Researcher: The target is actin depolymerisation factor/cofilin from Haliotis.

Target sequence: MSMSGITVSPDCEKAHARQLGKEKDIQWTVYRIDQSGKKAVIVVDYQKEREFCANNATHQQACEVEKRNKQLWLDFIDGSPDTESRYAVIDFVQPQISGAFKDAVRFIAWSPDNGSVKNKMIYSSTKDTLKKKLDVPKEVFISSKSQEEIDDTFKQLFG

Starting minibinder: SRTAREIVEVFRESAKYFPPEAGENFLELFRRDAKTEEERREFLEGLREVLEWAREEYRIANQ

Backbone model:
């Protein structure tokens, strides 16, 4: 499957492999479309390192995990550009009935309302190329930093 | 409306440069962002810019 004019940099797959790797040291990876060269290409924008957790996971309650996931979502949105689109892959934590925790890996399409129509279209049309390359099917779209949309999209992450 | 018909025409031309699944993504963006006549005009201008960009990318790639 080929995209007209836009490809995925090999660095994207490397960054994603590290994020899914055994080290568990990456909280999220942000991607952008680099249009500075002759051909547009999806590149890594940056990676956020996971903050090291305390070793007391056996006493965590579901409400504490939800608070941590909510704070992670708020931090990502707060750090997202007001007028530029991005993609991201975020490792959330989902509590299990057993009391253990499981990674909940999600693809994020950030495309703010105040961005240009051109950039929104380019990112919208390119989204599936990156999703398929990274094999992250669970997606959430968010377009504003309003509390209503933050709350609605947080529910979609775990619905 | 006339603007909506023009959007469809420009979108049809643009689709030559994008994979089939992009069409669903464009349609969702249109539904969300082009509800008023002013929003439709802005959407159309953005779509024309995308088409011009895609044609230039294609032209460069085939030199």
């Amino acid at each position: 499957m080929s995209m007209s004019g836009i490809t995925v940099s090999p660095d994207c797959e490397k960054a994603h492999a590290r994020q899914l790797g055994k080290e568990k040291d990456i909280q999220w990876t942000v991607y952008r479309i680099d249009q500075s060269g002759k051909k547009a290409v999806i590149v890594v924008d940056y990676q956020k390192e996971r903050e090291f957790c305390a070793n007391n996971a056996t006493h965590q309650q579901a409400c504490e995990v939800e608070k941590r996931n909510k704070q992670l979502w708020l931090d990502f949105i707060d750090g997202s550009p007001d007028t530029e689109s991005r993609y991201a892959v975020i490792d959330f934590v989902q509590p299990q009935i057993s009391g253990a925790f499981k990674d909940a890996v999600r693809f994020i399409a950030w495309s703010p309302d105040n961005g240009s129509v051109k950039n929104k279209m380019i990112y919208s049309s390119t989204k599936d190329t990156l999703k398929k390359k990274l094999d992250v099917p669970k997606e959430v779209f968010i377009s504003s930093k309003s509390q209503e949309e933050i709350d609605d999209t947080f529910k979609q992450l775990f619905g | 409306s006339r603007t909506a018909r023009e959007i469809v025409e420009v979108f049809r031309e643009s689709a030559k440069y994008f994979p089939p699944e992009a069409g669903e993504n464009f349609l969702e963006l249109f539904r969300r962002d082009a509800k008023t006549e002013e929003e439709r005009r802005e959407f159309l201008e953005g779509l024309r810019e995308v088409l011009e960009w895609a044609r230039e990318e294609y032209r460069i790639a085939n030199q």

Modeller: All structures and shifts in binding here are predictions, not measurements.

Researcher: If you try E57Q in the binder, what do you anticipate for binding?

Modeller: A predicted improvement. On the binder's third helix, E57 rests against target K39 and hydrogen-bonds to the backbone of target A40. Q57 keeps that bond, adds one to the target's K38 backbone, and lies against S4 instead of K39. An amide can donate hydrogen bonds where a carboxylate cannot, which may suit this loop's backbone. E57Q enters the working design.

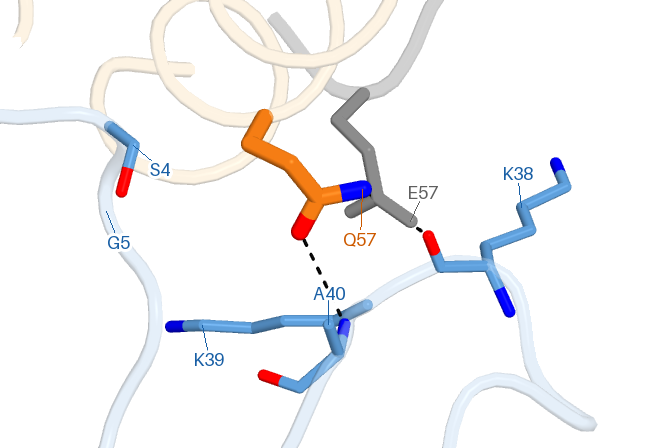
E57Q beside target S4, G5 and K38 to A40, with the old side chain gray, the new one orange and target residues blue. Throughout, dashed lines are the polar contacts of just the one model drawn; only those that persist from model to model count as bonds in the text.

Researcher: Would F26W/R32S tighten or loosen the grip on the target?

Modeller: Loosen it, by prediction. Both sit on the binder's second helix. Like F26, W26 touches target M121 and S125, and it adds hydrogen bonds to S124 and the M121 backbone. However, S32 gives up arginine's contact with target F141, and binder N25 loses its bond to target K127. The losses may outweigh the gains, though neither change can be blamed alone. Both are dropped.

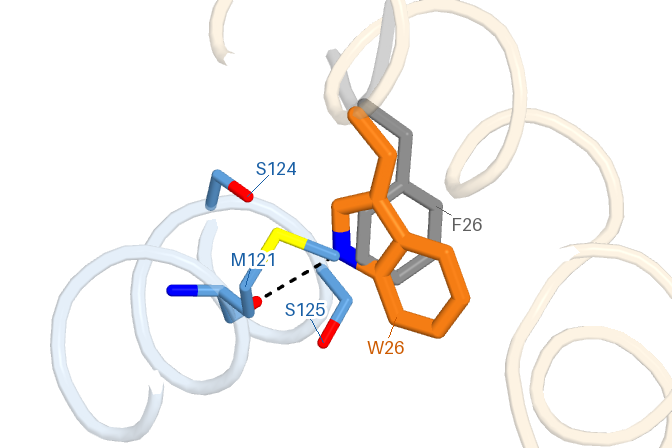
F26W with target M121, S124 and S125.

Researcher: Does R32E/Q57P make the association less stable?

Modeller: Yes, far less stable in the prediction, with no reliable placement of the binder. In the working design, R32 lies against target F141 and Q57 bonds to the target's K38 and A40 backbone. Glutamate reverses a charge, while proline removes the amide and may distort the third helix. Either could be responsible, and neither is kept.

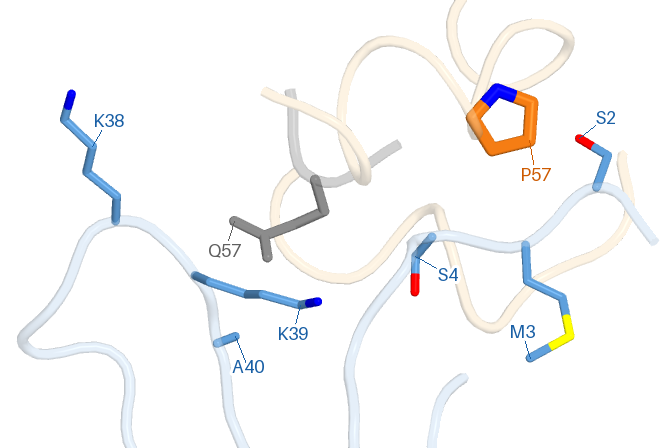
Q57P laid onto the earlier design's pose, near target S2 to S4 and K38 to A40.

Researcher: What is the expected binding outcome of Y58H?

Modeller: Probably unchanged binding. Y58, on the binder's third helix, touches target S2 and shares a backbone-to-backbone hydrogen bond with target S4. H58 bonds to the backbone of target M3 instead. One hold on the target's N-terminus seems about as useful as the other, and the working design keeps Y58.

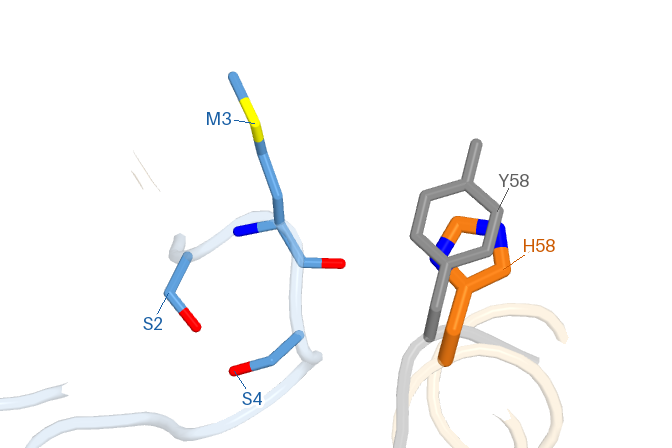
Y58H with target S2, M3 and S4.

Researcher: Any binding penalty from R32V?

Modeller: Yes, a large predicted penalty, and the bound arrangement becomes uncertain. Binder R32 has a long chain and a flat, charged tip, both suited to lying against an aromatic ring such as target F141. Valine probably cannot reach it, and its branching near the backbone is also less favorable in a helix. R32 stays.

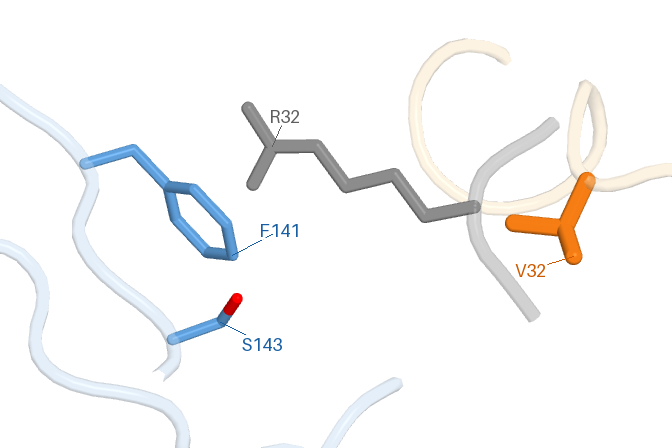
R32V overlaid on the earlier design's pose, beside target F141 and S143.

Researcher: Any binding benefit from A22R?

Modeller: None. It is predicted to be a severe liability. A22, early in the binder's second helix, sits against target S125. The variant has no dependable docking from which to read contacts, but a plausible inference is that a space suited to a methyl group cannot take arginine. The alanine is retained.

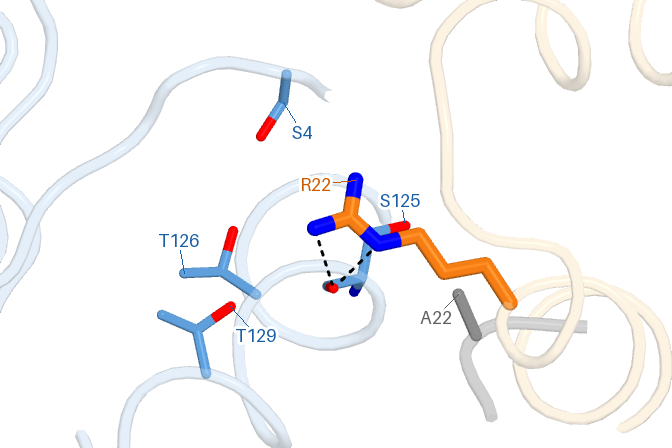
A22R with target S4, S125, T126 and T129.

Researcher: What would you anticipate from putting A54R in the binder?

Modeller: A decline in predicted binding. A54, on the third helix, only grazes target S4. R54 hydrogen-bonds to the target's S4 backbone, S125 and T126, and binder W53 gains contact with target Q35. Meanwhile, binder Y17 loses its backbone bond to target S4. Fitting a large, charged group here may cost more than the new bonds repay, so A54 remains.

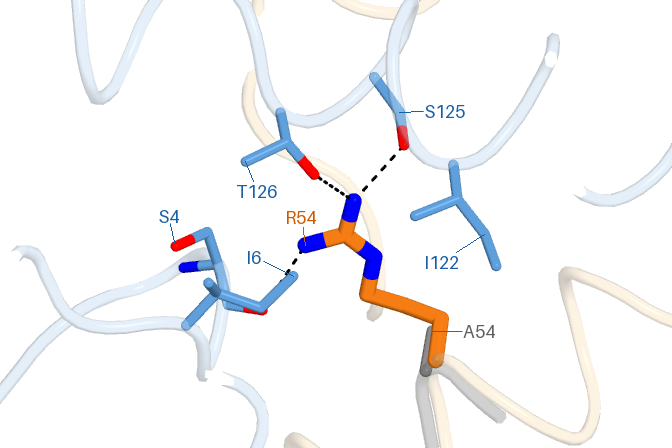
A54R among target S4, I6, I122, S125 and T126.

Researcher: Would E21K make the grip tighter or looser?

Modeller: Looser, as modelled. E21, on the binder's second helix, lies against the like-charged target D128 but forms a salt bridge with target K132. K21 loses that bridge and hardly reaches D128, and the bond from binder N25 to target K127 goes too. Pairing with K132 apparently matters more than relieving the repulsion. The working design keeps E21.

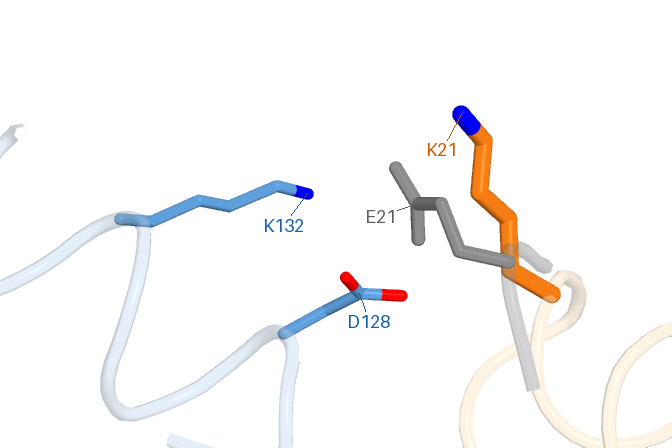
E21K with target D128 and K132.

Researcher: Does Y17F/L47Q destabilize the complex?

Modeller: Yes, the computed association is much weaker, with no trustworthy binding geometry. Y17, on the binder's first helix, bonds to target S4 through its backbone, which phenylalanine could in principle still do. L47, on the third helix, contacts target M121, where a polar amide seems a poor substitute. That makes L47Q the likelier cause, although the pair cannot settle it. Neither is carried forward.

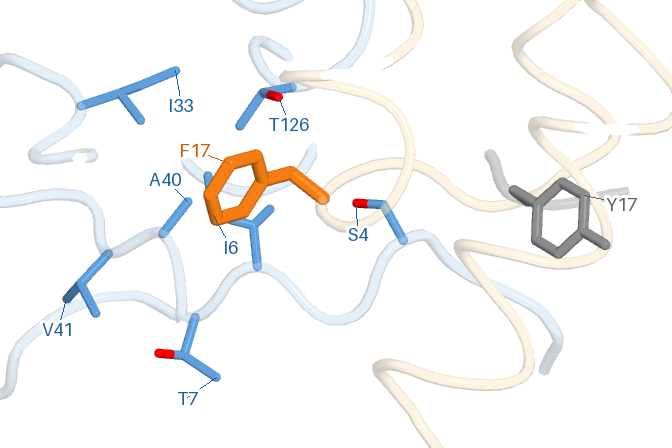
Y17F placed on the earlier design's pose, with target residues including S4, I6, A40 and T126.

Researcher: What outcome is expected for F18W?

Modeller: Probably diminished binding. F18, in the loop between the binder's first two helices, touches target S4 and S125, whereas W18 keeps only S125. Binder F43 also shifts from target M121 to V117. The larger ring may be nudging the binder out of its fit, and the change is set aside.

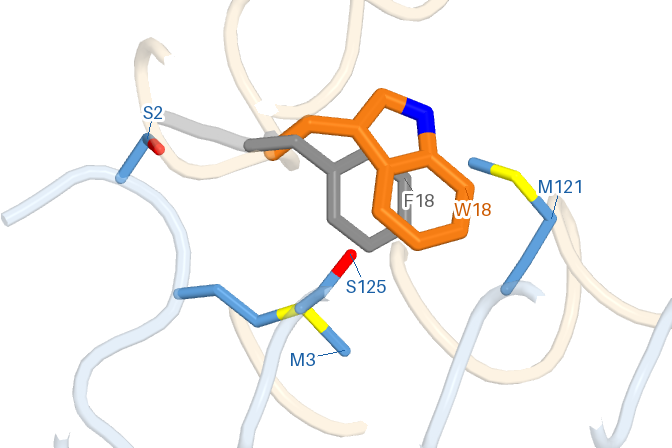
F18W with the old binder laid onto the new pose, near target S2, M3, M121 and S125.

Researcher: Is there a binding penalty for F43L/G46S?

Modeller: Yes, a heavy one is predicted, and the binder finds no well-defined position. On its third helix, F43 rests on target M121, while G46 just brushes target V117 and M121. Leucine offers less surface than the ring, and serine adds a side chain where there may be little room. Their effects cannot be separated, and both are left out.

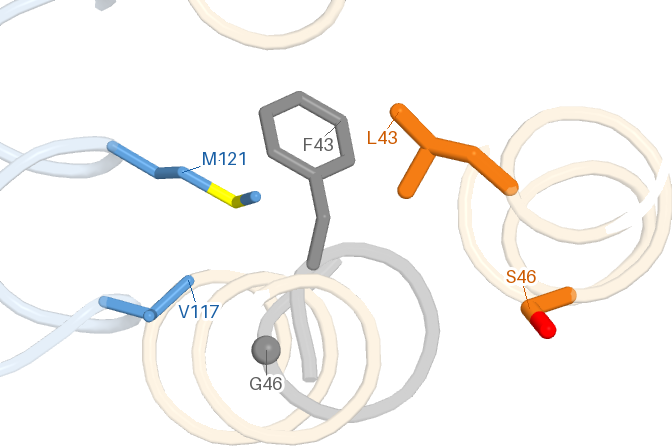
F43L/G46S superimposed on the earlier design's pose, beside target V117 and M121.

Researcher: Does binding gain anything from Q57T?

Modeller: No, it is a predicted liability. Binder T57 touches target S4 and G5, but glutamine's hydrogen bonds to the target's K38 and A40 backbone are gone. Threonine is polar too, yet probably too short to reach that loop. Q57 stays in the working design.

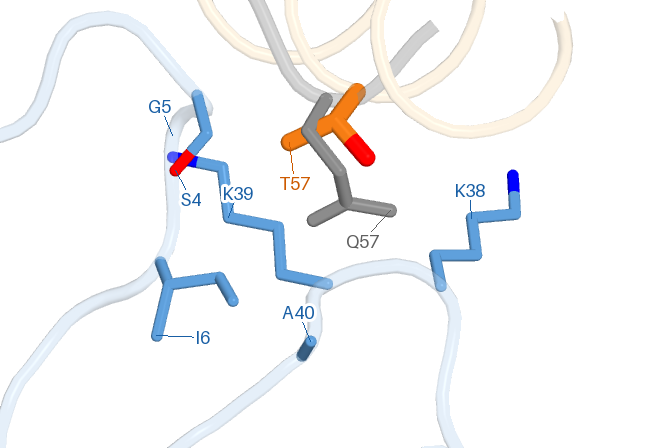
Q57T with target S4 to I6 and K38 to A40.

Researcher: If the binder carries L47A, what do you anticipate?

Modeller: A steep decline in predicted binding, with no credible bound structure. Binder L47 is among the hydrophobic side chains around target M121, and alanine would likely leave a gap there. Along with the design containing L47Q, this suggests that the position needs both bulk and nonpolar character. L47 is kept.

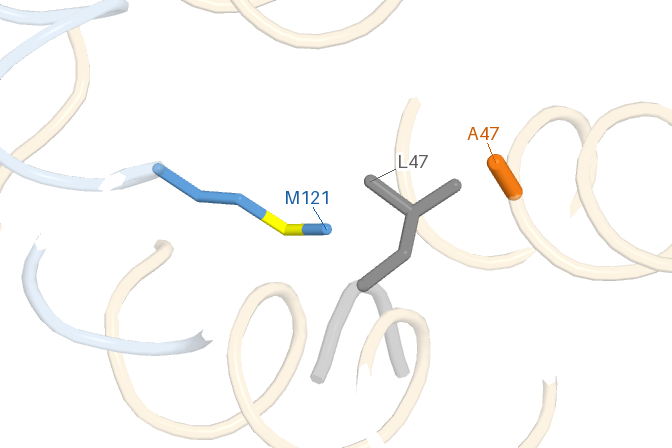
L47A laid onto the earlier design's pose, next to target M121.

Researcher: Would L29V/R32H tighten or loosen the hold?

Modeller: Loosen it greatly, according to the prediction, leaving the new contacts unresolved. On the binder's second helix, L29 lies against target K120 and M121, and R32 against target F141. Both replacements are shorter and might fail to reach those partners, though their shares of the loss are unknown. Neither is adopted.

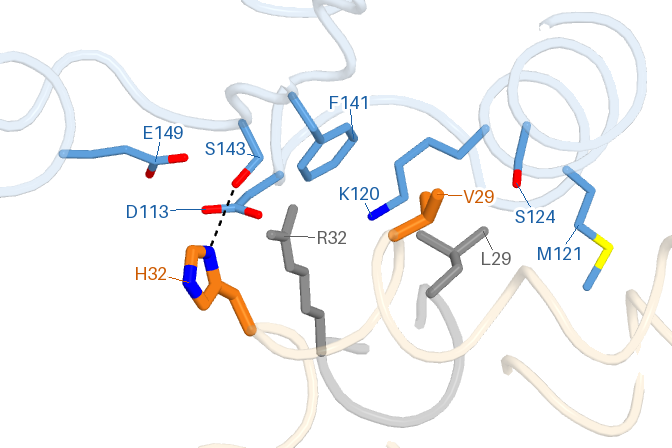
L29V/R32H with target residues including K120, M121, F141 and S143.

Researcher: Is the association less stable with F43Y?

Modeller: Yes, it is predicted to be less stable. Binder Y43 sits against target M121 just as F43 does, so the contacts do not explain the result. The added hydroxyl might be costly to bury, but that is conjecture. F43 remains.

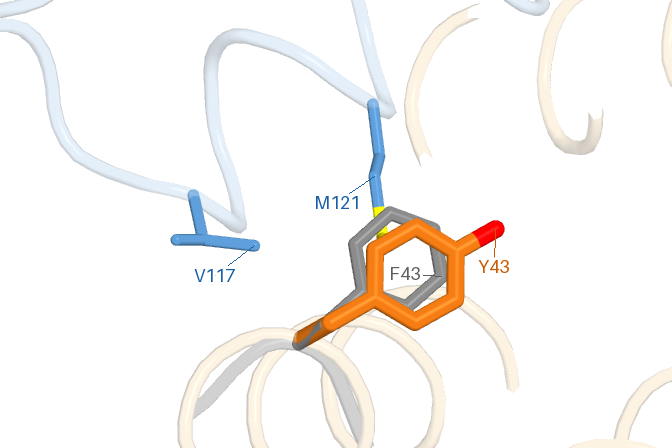
F43Y with target V117 and M121.

Researcher: What do you expect F26Y to do to binding?

Modeller: Probably diminish it sharply, with no clear placement on the target. Binder F26 fits against target M121 and S125, and tyrosine extends that ring by a hydroxyl. The design containing the larger W26 also fares worse, albeit with a second change, so space here may be limited. F26Y is not kept.

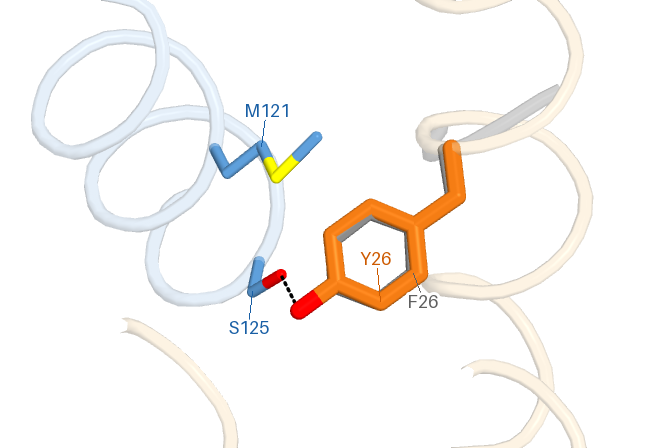
F26Y with target M121 and S125.

Researcher: Any penalty from F18L/F26N?

Modeller: None. It brings a large predicted bonus. In the binder's loop, L18 keeps the contact with target S125 and lets go of S4. N26 still touches target M121 and now hydrogen-bonds to S124 and S125. Binder P19 gains contact with target S4, while binder Y17 and N25 lose their bonds to target S4 and K127, respectively. A compact amide plausibly suits the two serines better than an aromatic ring does, but the credit belongs to the pair. Both join E57Q in the working design.

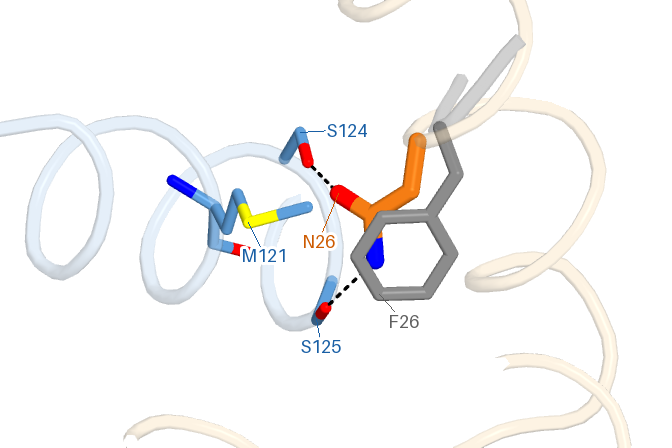
F26N with target M121, S124 and S125.

Researcher: Any benefit to binding from F11I?

Modeller: None, it is a major predicted liability. F11, on the binder's first helix, has no lasting contact with the target. I11 only skims target M121, and binder P19 gains contact with target M3, which hardly explains the loss. The ring may support the binder's own fold. F11 stays.

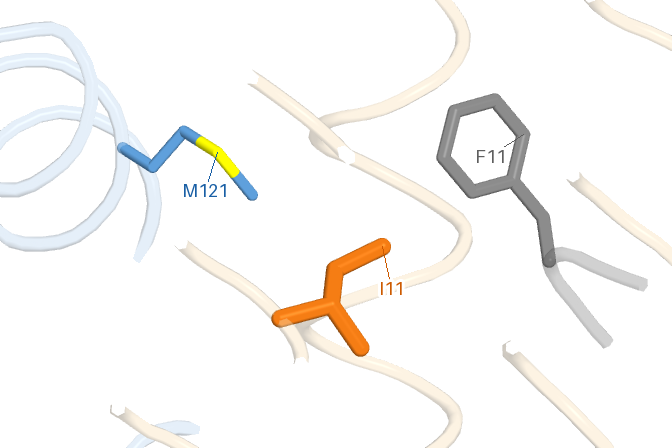
F11I near target M121, with the old binder laid onto the new pose.

Researcher: Which design ranks best overall?

Modeller: The one carrying F18L/F26N/E57Q. It is predicted to bind far better than the starting minibinder, and its interface is modelled with confidence.

Final sequence: SRTAREIVEVFRESAKYLPPEAGENNLELFRRDAKTEEERREFLEGLREVLEWAREQYRIANQ

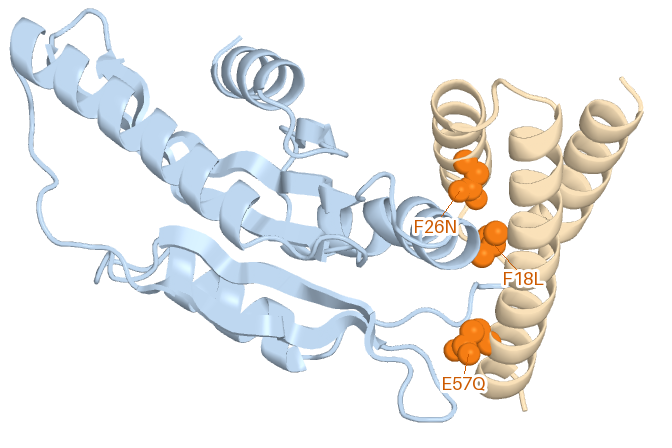
The whole final complex, with the target pale blue, the binder pale orange and the F18L/F26N/E57Q side chains as orange spheres.

Researcher: What does this target want from a binder?

Modeller: The predictions favor a hydrophobic cluster around target M121, built from binder L29, F43, L47 and V50, with W53 against target I6, A40 and I122. Beside it, target S124 and S125 appear to suit compact partners: a small A22, hydrogen-bonding amides at N25 and N26, and L18, whose benefit is seen only together with N26.

Around the edge, the predictions favor reach and matched charge. Binder Q57 extends an amide to the target's K38 and A40 backbone, and binder R32 lies on target F141 while bonding to S143. Binder E21 and D33 form salt bridges with target K132 and K120, respectively. Binder position 58 accepts tyrosine or histidine about equally.

In the binder, the predictions argue against larger rings at 18 or 26, arginine at 22 or 54, a reversed charge at 21, shorter side chains at 32, 47 or 57, and a hydroxyl on F43. They also favor keeping F11, even though it has no steady contact with the target.